Shaping an antibody Fv against a DUF600 family protein

The target, a DUF600 family protein from Enterobacterales: MRDDQEIYNDIGKVLFSIAPEDASKVIVSASLEPENDSGEFTYDYADKNGEEKWINDPRDASPQLLDLLVELRTYLLDAFKSEKPPFWHSCVVTLDVEKVKLNINFKYED

The starting antibody Fv: VH: QVQLQQSGAELARPGASVKLSCKATGYTFIRHEMQWVKQRPGQGMEWIGAIDAYFDDTRYTQKFKGKATLTADKSSSTAFMQLRSLASEDSAVYYCARTRFYYYDGAMNYWGQGTTLTVSS VL: QAVVTQESALTTSPGETVTLTCRSSTGAVSKYARFNWVQEKPDHLFTGLIGGTSNRVPGVPARFSGSLIGDKAALTITGAQTEDEAIYFCALYAGGLYVFGGGTKLTVL

Folding the sequences together gives this model.
């Protein structure tokens, strides 16, 4: 099992691989099934002027991100050491292309 | 045309250090990871490590931690590998290879021509 | 450290289907493990064929396919051709690291 920083780095590499040349930010919304075997993904970016557009050709990003986000969820659940660790179905992943900064905002189930 | 041009053959004494280079052309350097591979005659191939110049990320096989140092110069699109404390077992051909995409297709689809390192006593 | 094992040599004929295999010494393939296949032709000509276990590199002939069969990665050449005579390396990616197998020499007669 890899640590979470290595998983974050790999997620960032996938987002950068699909970033259009004029992108300042890449935005991926992901919704994962609890069974770890499927998910839904949307791909957007902001250009240098901040205008949001969708990414036409995300290539093989969805299956790669599914594997990586499942790995991250497993890592985070194992790391909590609590009787009821928080479980999330969805997240928004943002890469700031110029600052080389990845953020993931998780949405936890009530 | 993707090309990886490696530096020329090296002859070194035991205990010395060498720095090998791999100049990339034909693609956007920071959008691909560079792999380094060692091949000794009759002994197959060993993966040494990788460098990602966009995230400043390096990874190494345990055997090569402390032996190899991977760096990159974005302005010249050149990857480097320094090998220290050379010994006879470091005599090999060293390749750079580019992955097709960041990391997850995994394919090393473009290779340099190799740099032969000879460590003599 | 994992050891990746391949057949040392295989022989086939033009038009036949041949399958090369690749096994990790650490047993069952983790869901994060990915197998890669590289072709070496004479004069150290290396070409990537398969990444991510089953993803064919663009430009690679469709007769090459990658898969998992049980606990092994497989490279299948459907309708082998004489130019497919080469050494084929499997490389396992797991835990942020690559491990190469010993290579399989494929002879096409």
């Amino acid at each position: 099992m890899r640590d979470d920083q290595e998983i974050y780095n790999d997620i960032g590499k996938v987002l950068f691989s699909i970033a259009p040349e004029d992108a300042s930010k890449v935005i991926v919304s992901a919704s994962l099934e609890p069974e770890n075997d499927s998910g839904e993904f949307t791909y957007d970016y902001a250009d240098k002027n901040g205008e949001e557009k969708w990414i036409n050709d995300p290539r093989d990003a969805s299956p790669q991100l599914l594997d990586l986000l499942v790995e991250l969820r497993t890592y985070l659940l194992d790391a909590f050491k609590s009787e009821k660790p928080p479980f999330w179905h969805s997240c928004v992943v943002t890469l700031d292309v110029e600052k080389v900064k990845l953020n993931i905002n998780f949405k936890y189930e009530d | 045309q993707v090309q990886l041009q490696q530096s020329g053959a090296e002859l070194a004494r035991p205990g010395a250090s060498v720095k090998l280079s791999c100049k990339a052309t034909g693609y956007t350097f920071i959008r691909h990871e560079m792999q380094w591979v060692k091949q000794r005659p009759g002994q197959g191939m060993e993966w040494i490590g990788a460098i990602d110049a966009y995230f400043d990320d390096t990874r190494y096989t345990q055997k090569f931690k402390g032996k190899a140092t991977l760096t990159a110069d974005k302005s010249s699109s050149t990857a480097f590998m320094q090998l220290r404390s050379l010994a006879s077992e470091d005599s090999a051909v060293y390749y750079c290879a580019r992955t097709r995409f960041y990391y997850y297709d995994g394919a090393m689809n473009y290779w340099g021509q190799g740099t032969t390192l000879t460590v003599s006593s | 450290q994992a050891v990746v094992t391949q057949e040392s040599a295989l022989t086939t004929s033009p038009g036949e289907t041949v399958t090369l295999t690749c096994r990790s010494s650490t047993g069952a393939v983790s869901k994060y493990a990915r197998f890669n296949w590289v072709q070496e032709k004479p004069d150290h000509l290396f070409t990537g064929l398969i990444g991510g276990t089953s993803n064919r590199v663009p430009g690679v002939p469709a007769r090459f396919s990658g898969s998992l069969i049980g606990d092994k990665a497989a490279l299948t050449i459907t309708g082998a051709q004489t130019e497919d005579e080469a050494i084929y390396f499997c490389a396992l990616y797991a835990g942020g690291l690559y491990v190469f197998g010993g290579g399989t020499k494929l002879t096409v007669l």

Antibody residues carry the prefix H: or L: and are numbered sequentially along each chain; target residues have no prefix. Every structure and outcome here is computed, and none is measured.

The site is largely helical. One helical stretch presents D10, G12, K13 and F16, with the nonpolar L95, V97 and V100 nearby, and another presents Q64, D67 and L68. In the starting design, the first current lead, H:E33, H:D52 and H:D57 pair with K13, while H:Y54 and H:F55 cover the nonpolar patch. H:Y104 and L:Y32 reach the second stretch.

H:F101L + L:V57A is predicted to favor complex formation greatly. H:F101 lies against the target's R59, whereas the leucine settles on K13 and F16, and H:D57 and H:R59 gain contact with N9 and E6. L:57 has no steady contact either way. The smaller leucine may seat the heavy chain better, though its share is not isolated. Both changes enter the current lead.

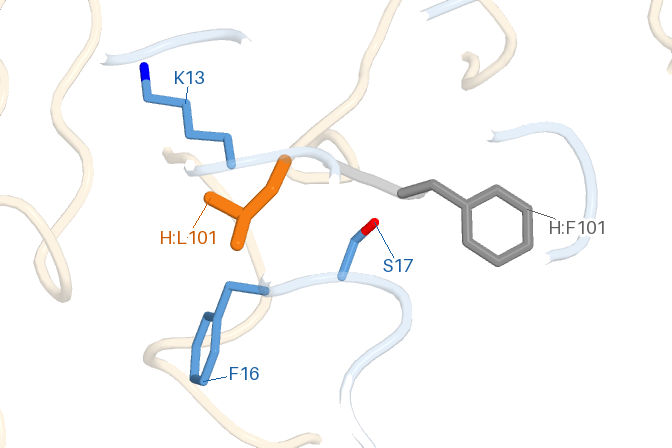
H:F101L beside K13, F16 and S17, with the old side chain gray, the new one orange and target residues blue. These views use one predicted model apiece and draw its polar contacts as dashes; some don't hold up in repeat predictions, and the text doesn't count them.

For H:Y54M, the computed call is much worse. The tyrosine rests on F16 and V100 and hydrogen-bonds to the V97 backbone. With methionine, no reliable pose emerges. A flexible chain lacking both ring and hydroxyl probably cannot fill this dual role.

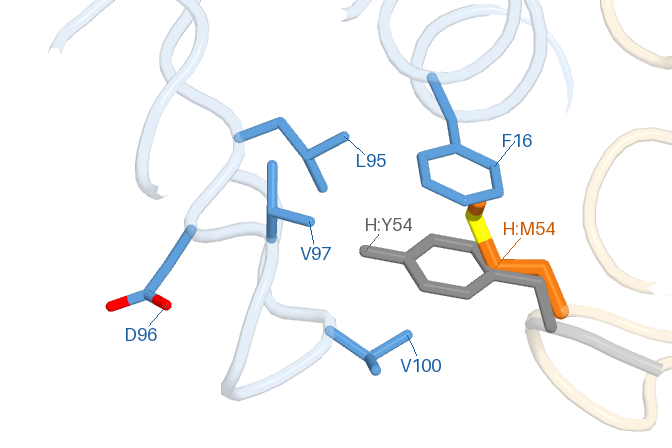
H:Y54M overlaid on the earlier pose, near F16, V97 and V100.

With H:R31Q + H:Y102F applied, binding is presumably much reduced. H:R31 lies on F16 and hydrogen-bonds to the backbone of F16 and A19, while H:Y102 contacts V14, S17, D60 and Q64. The variant cannot be placed with confidence, so the loss could stem from the missing arginine, the missing hydroxyl or both.

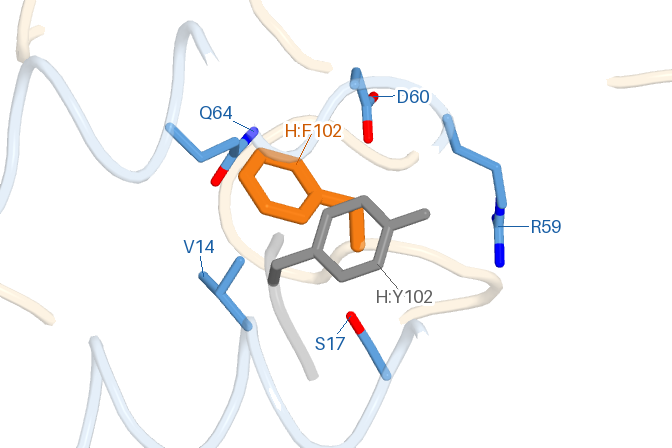
H:Y102F overlaid on the earlier pose, near V14, S17, D60 and Q64.

The modelled effect of H:Y54L + L:Y93R is strongly detrimental, and the pose becomes uncertain. Leucine, like methionine, cannot make the side-chain hydrogen bond to V97. L:Y93 only grazes R2 and D10, so an arginine there could meet either charge. The changes cannot be judged separately.

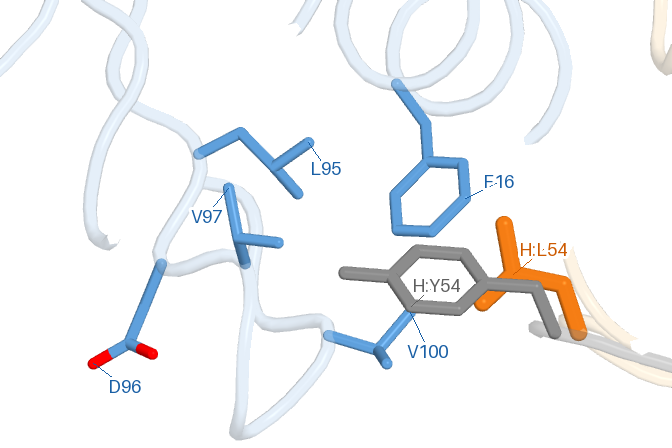
H:Y54L near F16, V97 and V100.

H:D105V makes predicted binding about the same. The aspartate sits near the like-charged D60, and valine replaces that proximity with a contact on Q64. Neither difference seems to count for much, and the current lead stands.

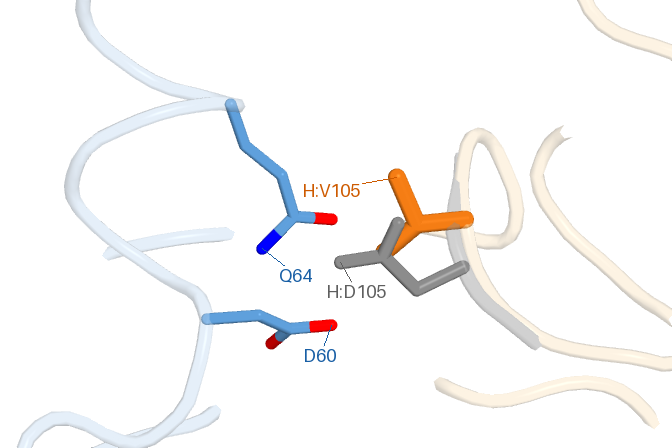
H:D105V near D60 and Q64.

With L:G95R, predicted binding improves. Glycine only brushes R2, but arginine lies along R2 and E71 and forms a salt bridge with E71. The ion pair and added packing apparently outweigh the nearby positive charge of R2. The change is carried forward.

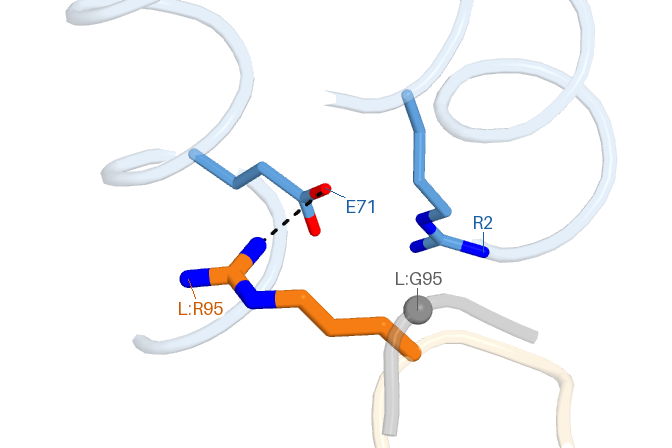
L:G95R near R2 and E71.

H:E33D likely disfavors complex formation, and by a wide margin. The salt bridge to K13 survives, but H:R31 and H:R59 lose their hydrogen bonds to the F16 and E6 backbone, and H:D57 leaves N9. Aspartate is one methylene shorter, so reaching K13 may pull the surrounding loops out of position.

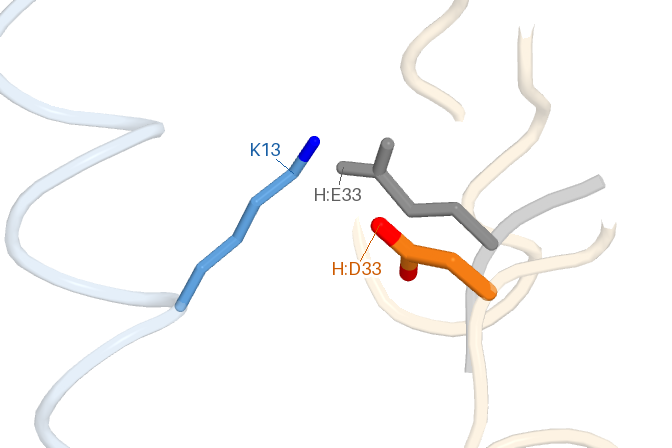
H:E33D beside K13.

For H:F55Y, the computed call is much worse. Phenylalanine fits against G12, K13, L95 and V100, whereas the tyrosine variant yields no trustworthy pose. Glycine leaves room for a ring to lie close to a helix, but this mostly nonpolar niche may offer neither space nor a partner for a hydroxyl.

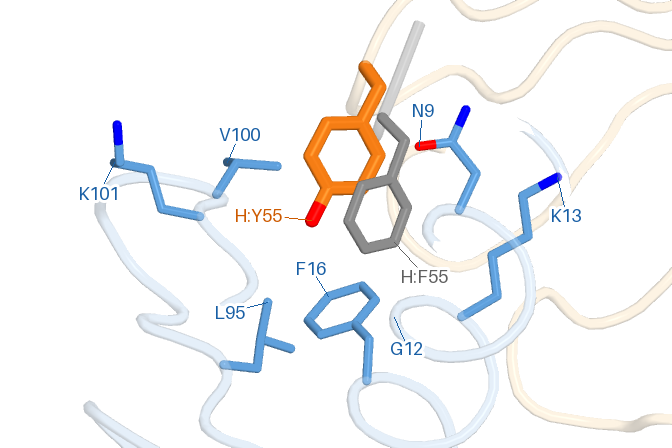
H:F55Y overlaid on the earlier pose, near G12, K13, L95 and V100.

With H:Y104D applied, binding is expected to fall sharply. The tyrosine covers P63 and Q64 and hydrogen-bonds to D67 and the P63 backbone, while its own backbone bonds to Q64. Aspartate keeps only the packing on Q64, and H:R59 loses E6. A short acid is probably a poor substitute where a long hydrogen-bond donor reaches an acidic surface.

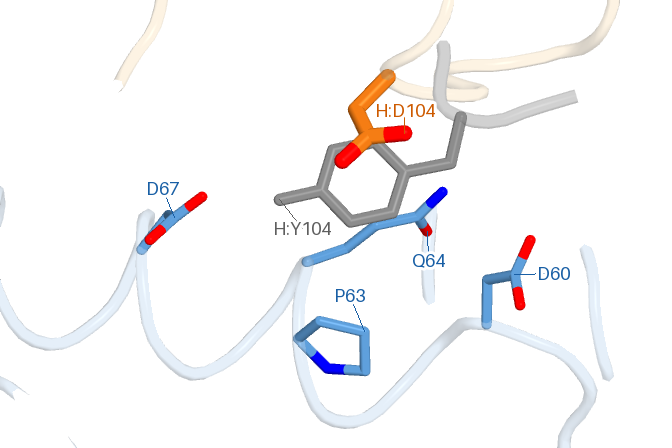
H:Y104D near D60, P63, Q64 and D67.

The modelled effect of H:Y54W is detrimental. Tryptophan keeps F16 and V100 and spreads onto L95 and V97, and H:Y103 gains Q64. However, the hydrogen bond to V97 disappears and H:F55 loses L95. The loss is milder than with methionine, suggesting that a ring helps, though extra bulk does not replace the hydroxyl.

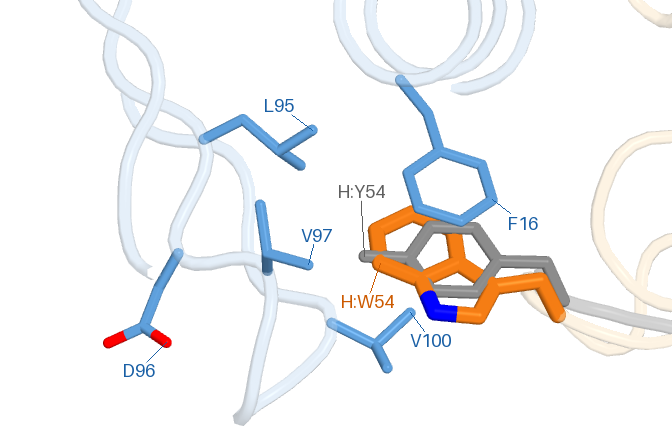
H:Y54W among F16, L95, V97 and V100.

L:Y32G makes no clear difference to predicted binding. The tyrosine rests on D67, and glycine has no lasting contact. Since the whole ring can go, this contact seems to contribute little. The current lead keeps its tyrosine.

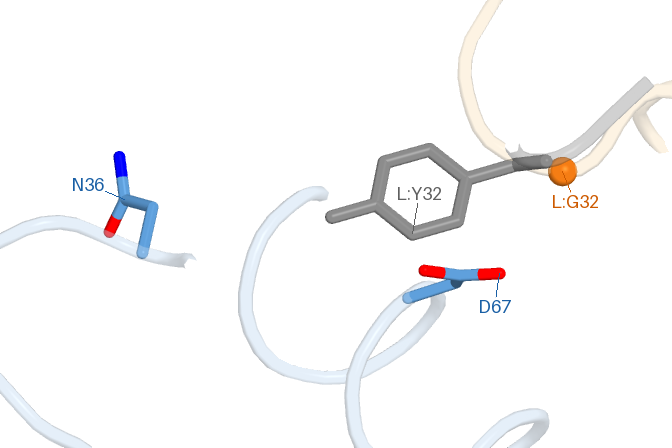
L:Y32G near N36 and D67.

With H:F55I + H:Y102F, predicted binding suffers badly, and no dependable pose is found. Branched isoleucine replaces the flat ring over G12, and H:102, now on V14 and Q64, loses its hydroxyl. H:Y102F has featured in another large loss, but it is never tested alone, so its part remains open.

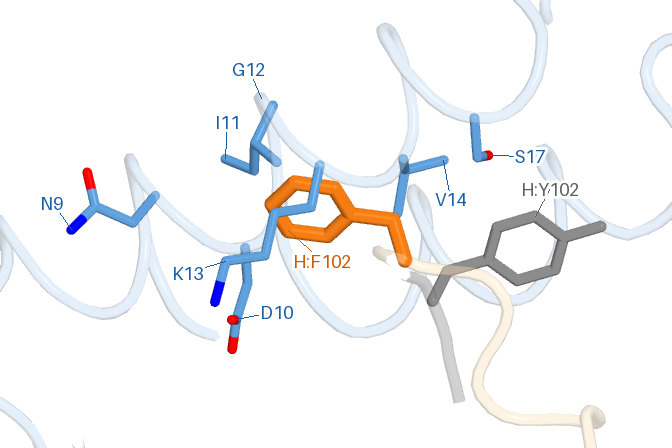
H:Y102F overlaid on the earlier pose, near D10, K13, V14 and S17.

H:I30E + L:Y32L likely disfavors complex formation. Isoleucine lies against F16, which glutamate scarcely reaches, while the leucine keeps D67 and adds P63. H:D52 trades packing on K13 for a salt bridge, and L:R95 gains one to D67, yet these do not compensate. Because L:32 tolerates glycine, the acid beside nonpolar F16 is the likelier cause, though it is not isolated.

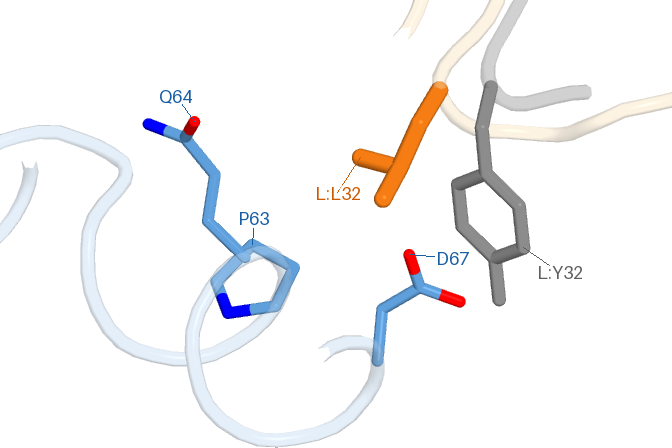
L:Y32L near P63, Q64 and D67.

For H:D52R, the computed call is much worse. The aspartate sits directly against K13, and the arginine variant has no well-defined pose. A bulky positive side chain would plausibly both crowd and repel the lysine.

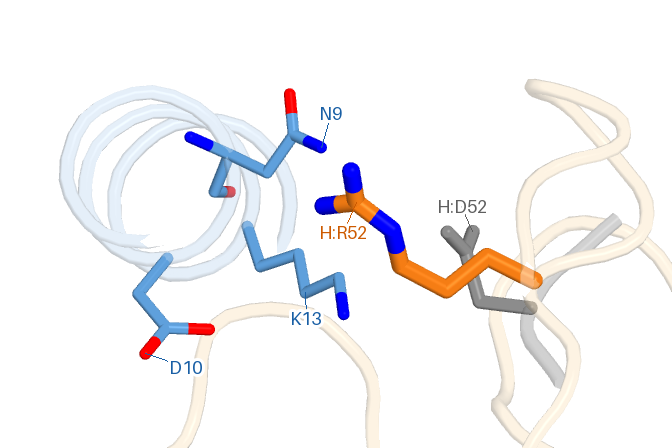
H:D52R overlaid on the earlier pose, near N9, D10 and K13.

With H:D52E + H:Y104I applied, binding is presumably much reduced. Glutamate still touches K13, but H:E33 loses its salt bridge, H:F55 leaves L95 and H:D57 leaves N9. Isoleucine keeps packing on Q64 and makes a backbone hydrogen bond to D60, but gives up the tyrosine's hydrogen bonds; H:Y103 picks up the target's R59. Both regions are disturbed, and either change could be responsible.

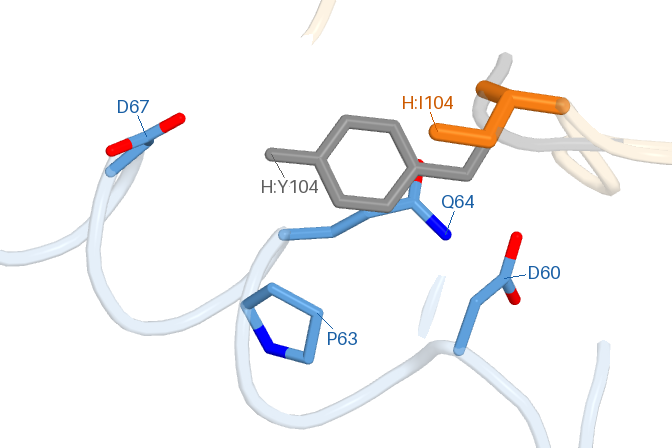
H:Y104I near D60, P63, Q64 and D67.

The modelled effect of L:L97Y is favorable. Leucine makes no steady contact, whereas tyrosine reaches E6, lies against it and hydrogen-bonds to it. A longer side chain tipped with a donor appears to suit this carboxylate. The change joins the current lead.

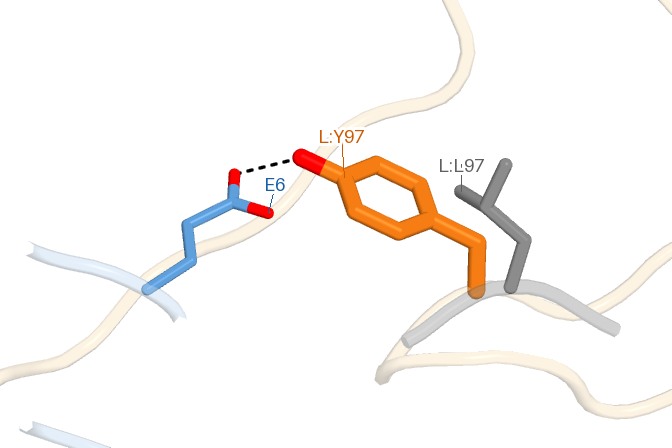
L:L97Y beside E6.

H:D105F makes predicted binding stronger. In the current lead the aspartate has no consistent contact, while phenylalanine spreads across D60, P63 and Q64, and H:R31 adds packing on A19. Since valine made little difference, the gain probably comes from the ring's reach and breadth more than from removing the charge. The change is kept.

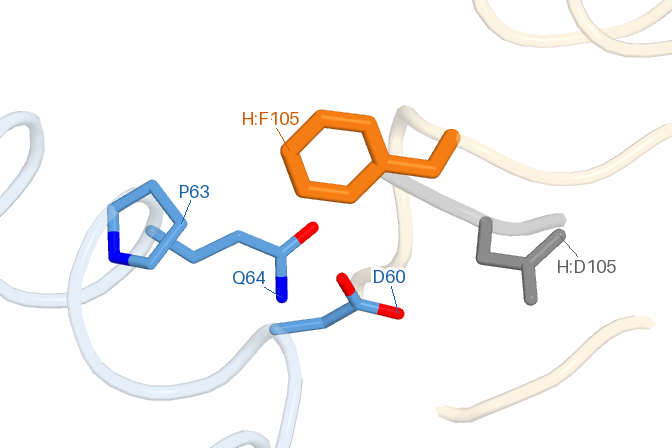
H:D105F near D60, P63 and Q64.

The best design overall carries H:F101L + H:D105F + L:V57A + L:G95R + L:L97Y. It is predicted to bind far better than the start, with a confidently modelled interface.

Its sequence: VH: QVQLQQSGAELARPGASVKLSCKATGYTFIRHEMQWVKQRPGQGMEWIGAIDAYFDDTRYTQKFKGKATLTADKSSSTAFMQLRSLASEDSAVYYCARTRLYYYFGAMNYWGQGTTLTVSS VL: QAVVTQESALTTSPGETVTLTCRSSTGAVSKYARFNWVQEKPDHLFTGLIGGTSNRAPGVPARFSGSLIGDKAALTITGAQTEDEAIYFCALYARGYYVFGGGTKLTVL

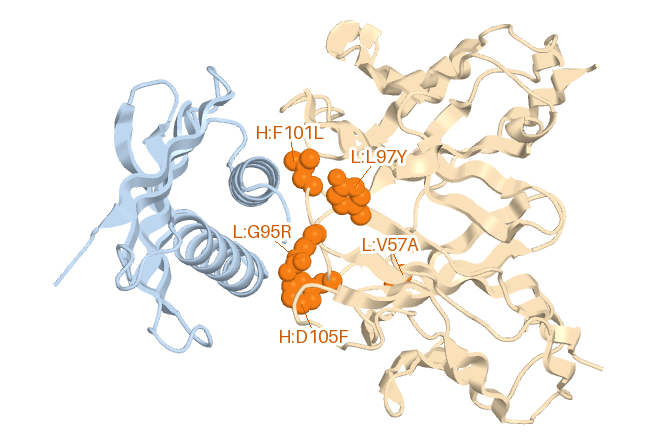
The final complex, with the target pale blue, the antibody pale orange and the side chains that differ from the start as orange spheres.

The predictions favor a closely fitted heavy-chain core around K13 and F16. K13 wants acids of the right reach: glutamate at H:33 and aspartate at H:52, supported by H:D57. The nonpolar patch prefers phenylalanine at H:55 and tyrosine at H:54, whose hydroxyl can reach the V97 backbone. H:Y104 supplies a ring and hydrogen bonds along P63, Q64 and D67. H:I30, H:R31, H:L101 and H:Y102 are worth keeping, although the evidence for each comes from paired changes.

Further predicted gains come from positions that previously made little contact: arginine at L:95 for E71, tyrosine at L:97 for E6, and a broad ring at H:105 over D60, P63 and Q64. L:32 can spare its ring. The models argue against a positive charge facing K13, a shorter acid at H:33, a hydroxyl at H:55, and replacements that give up the hydrogen bonds of H:Y54 or H:Y104.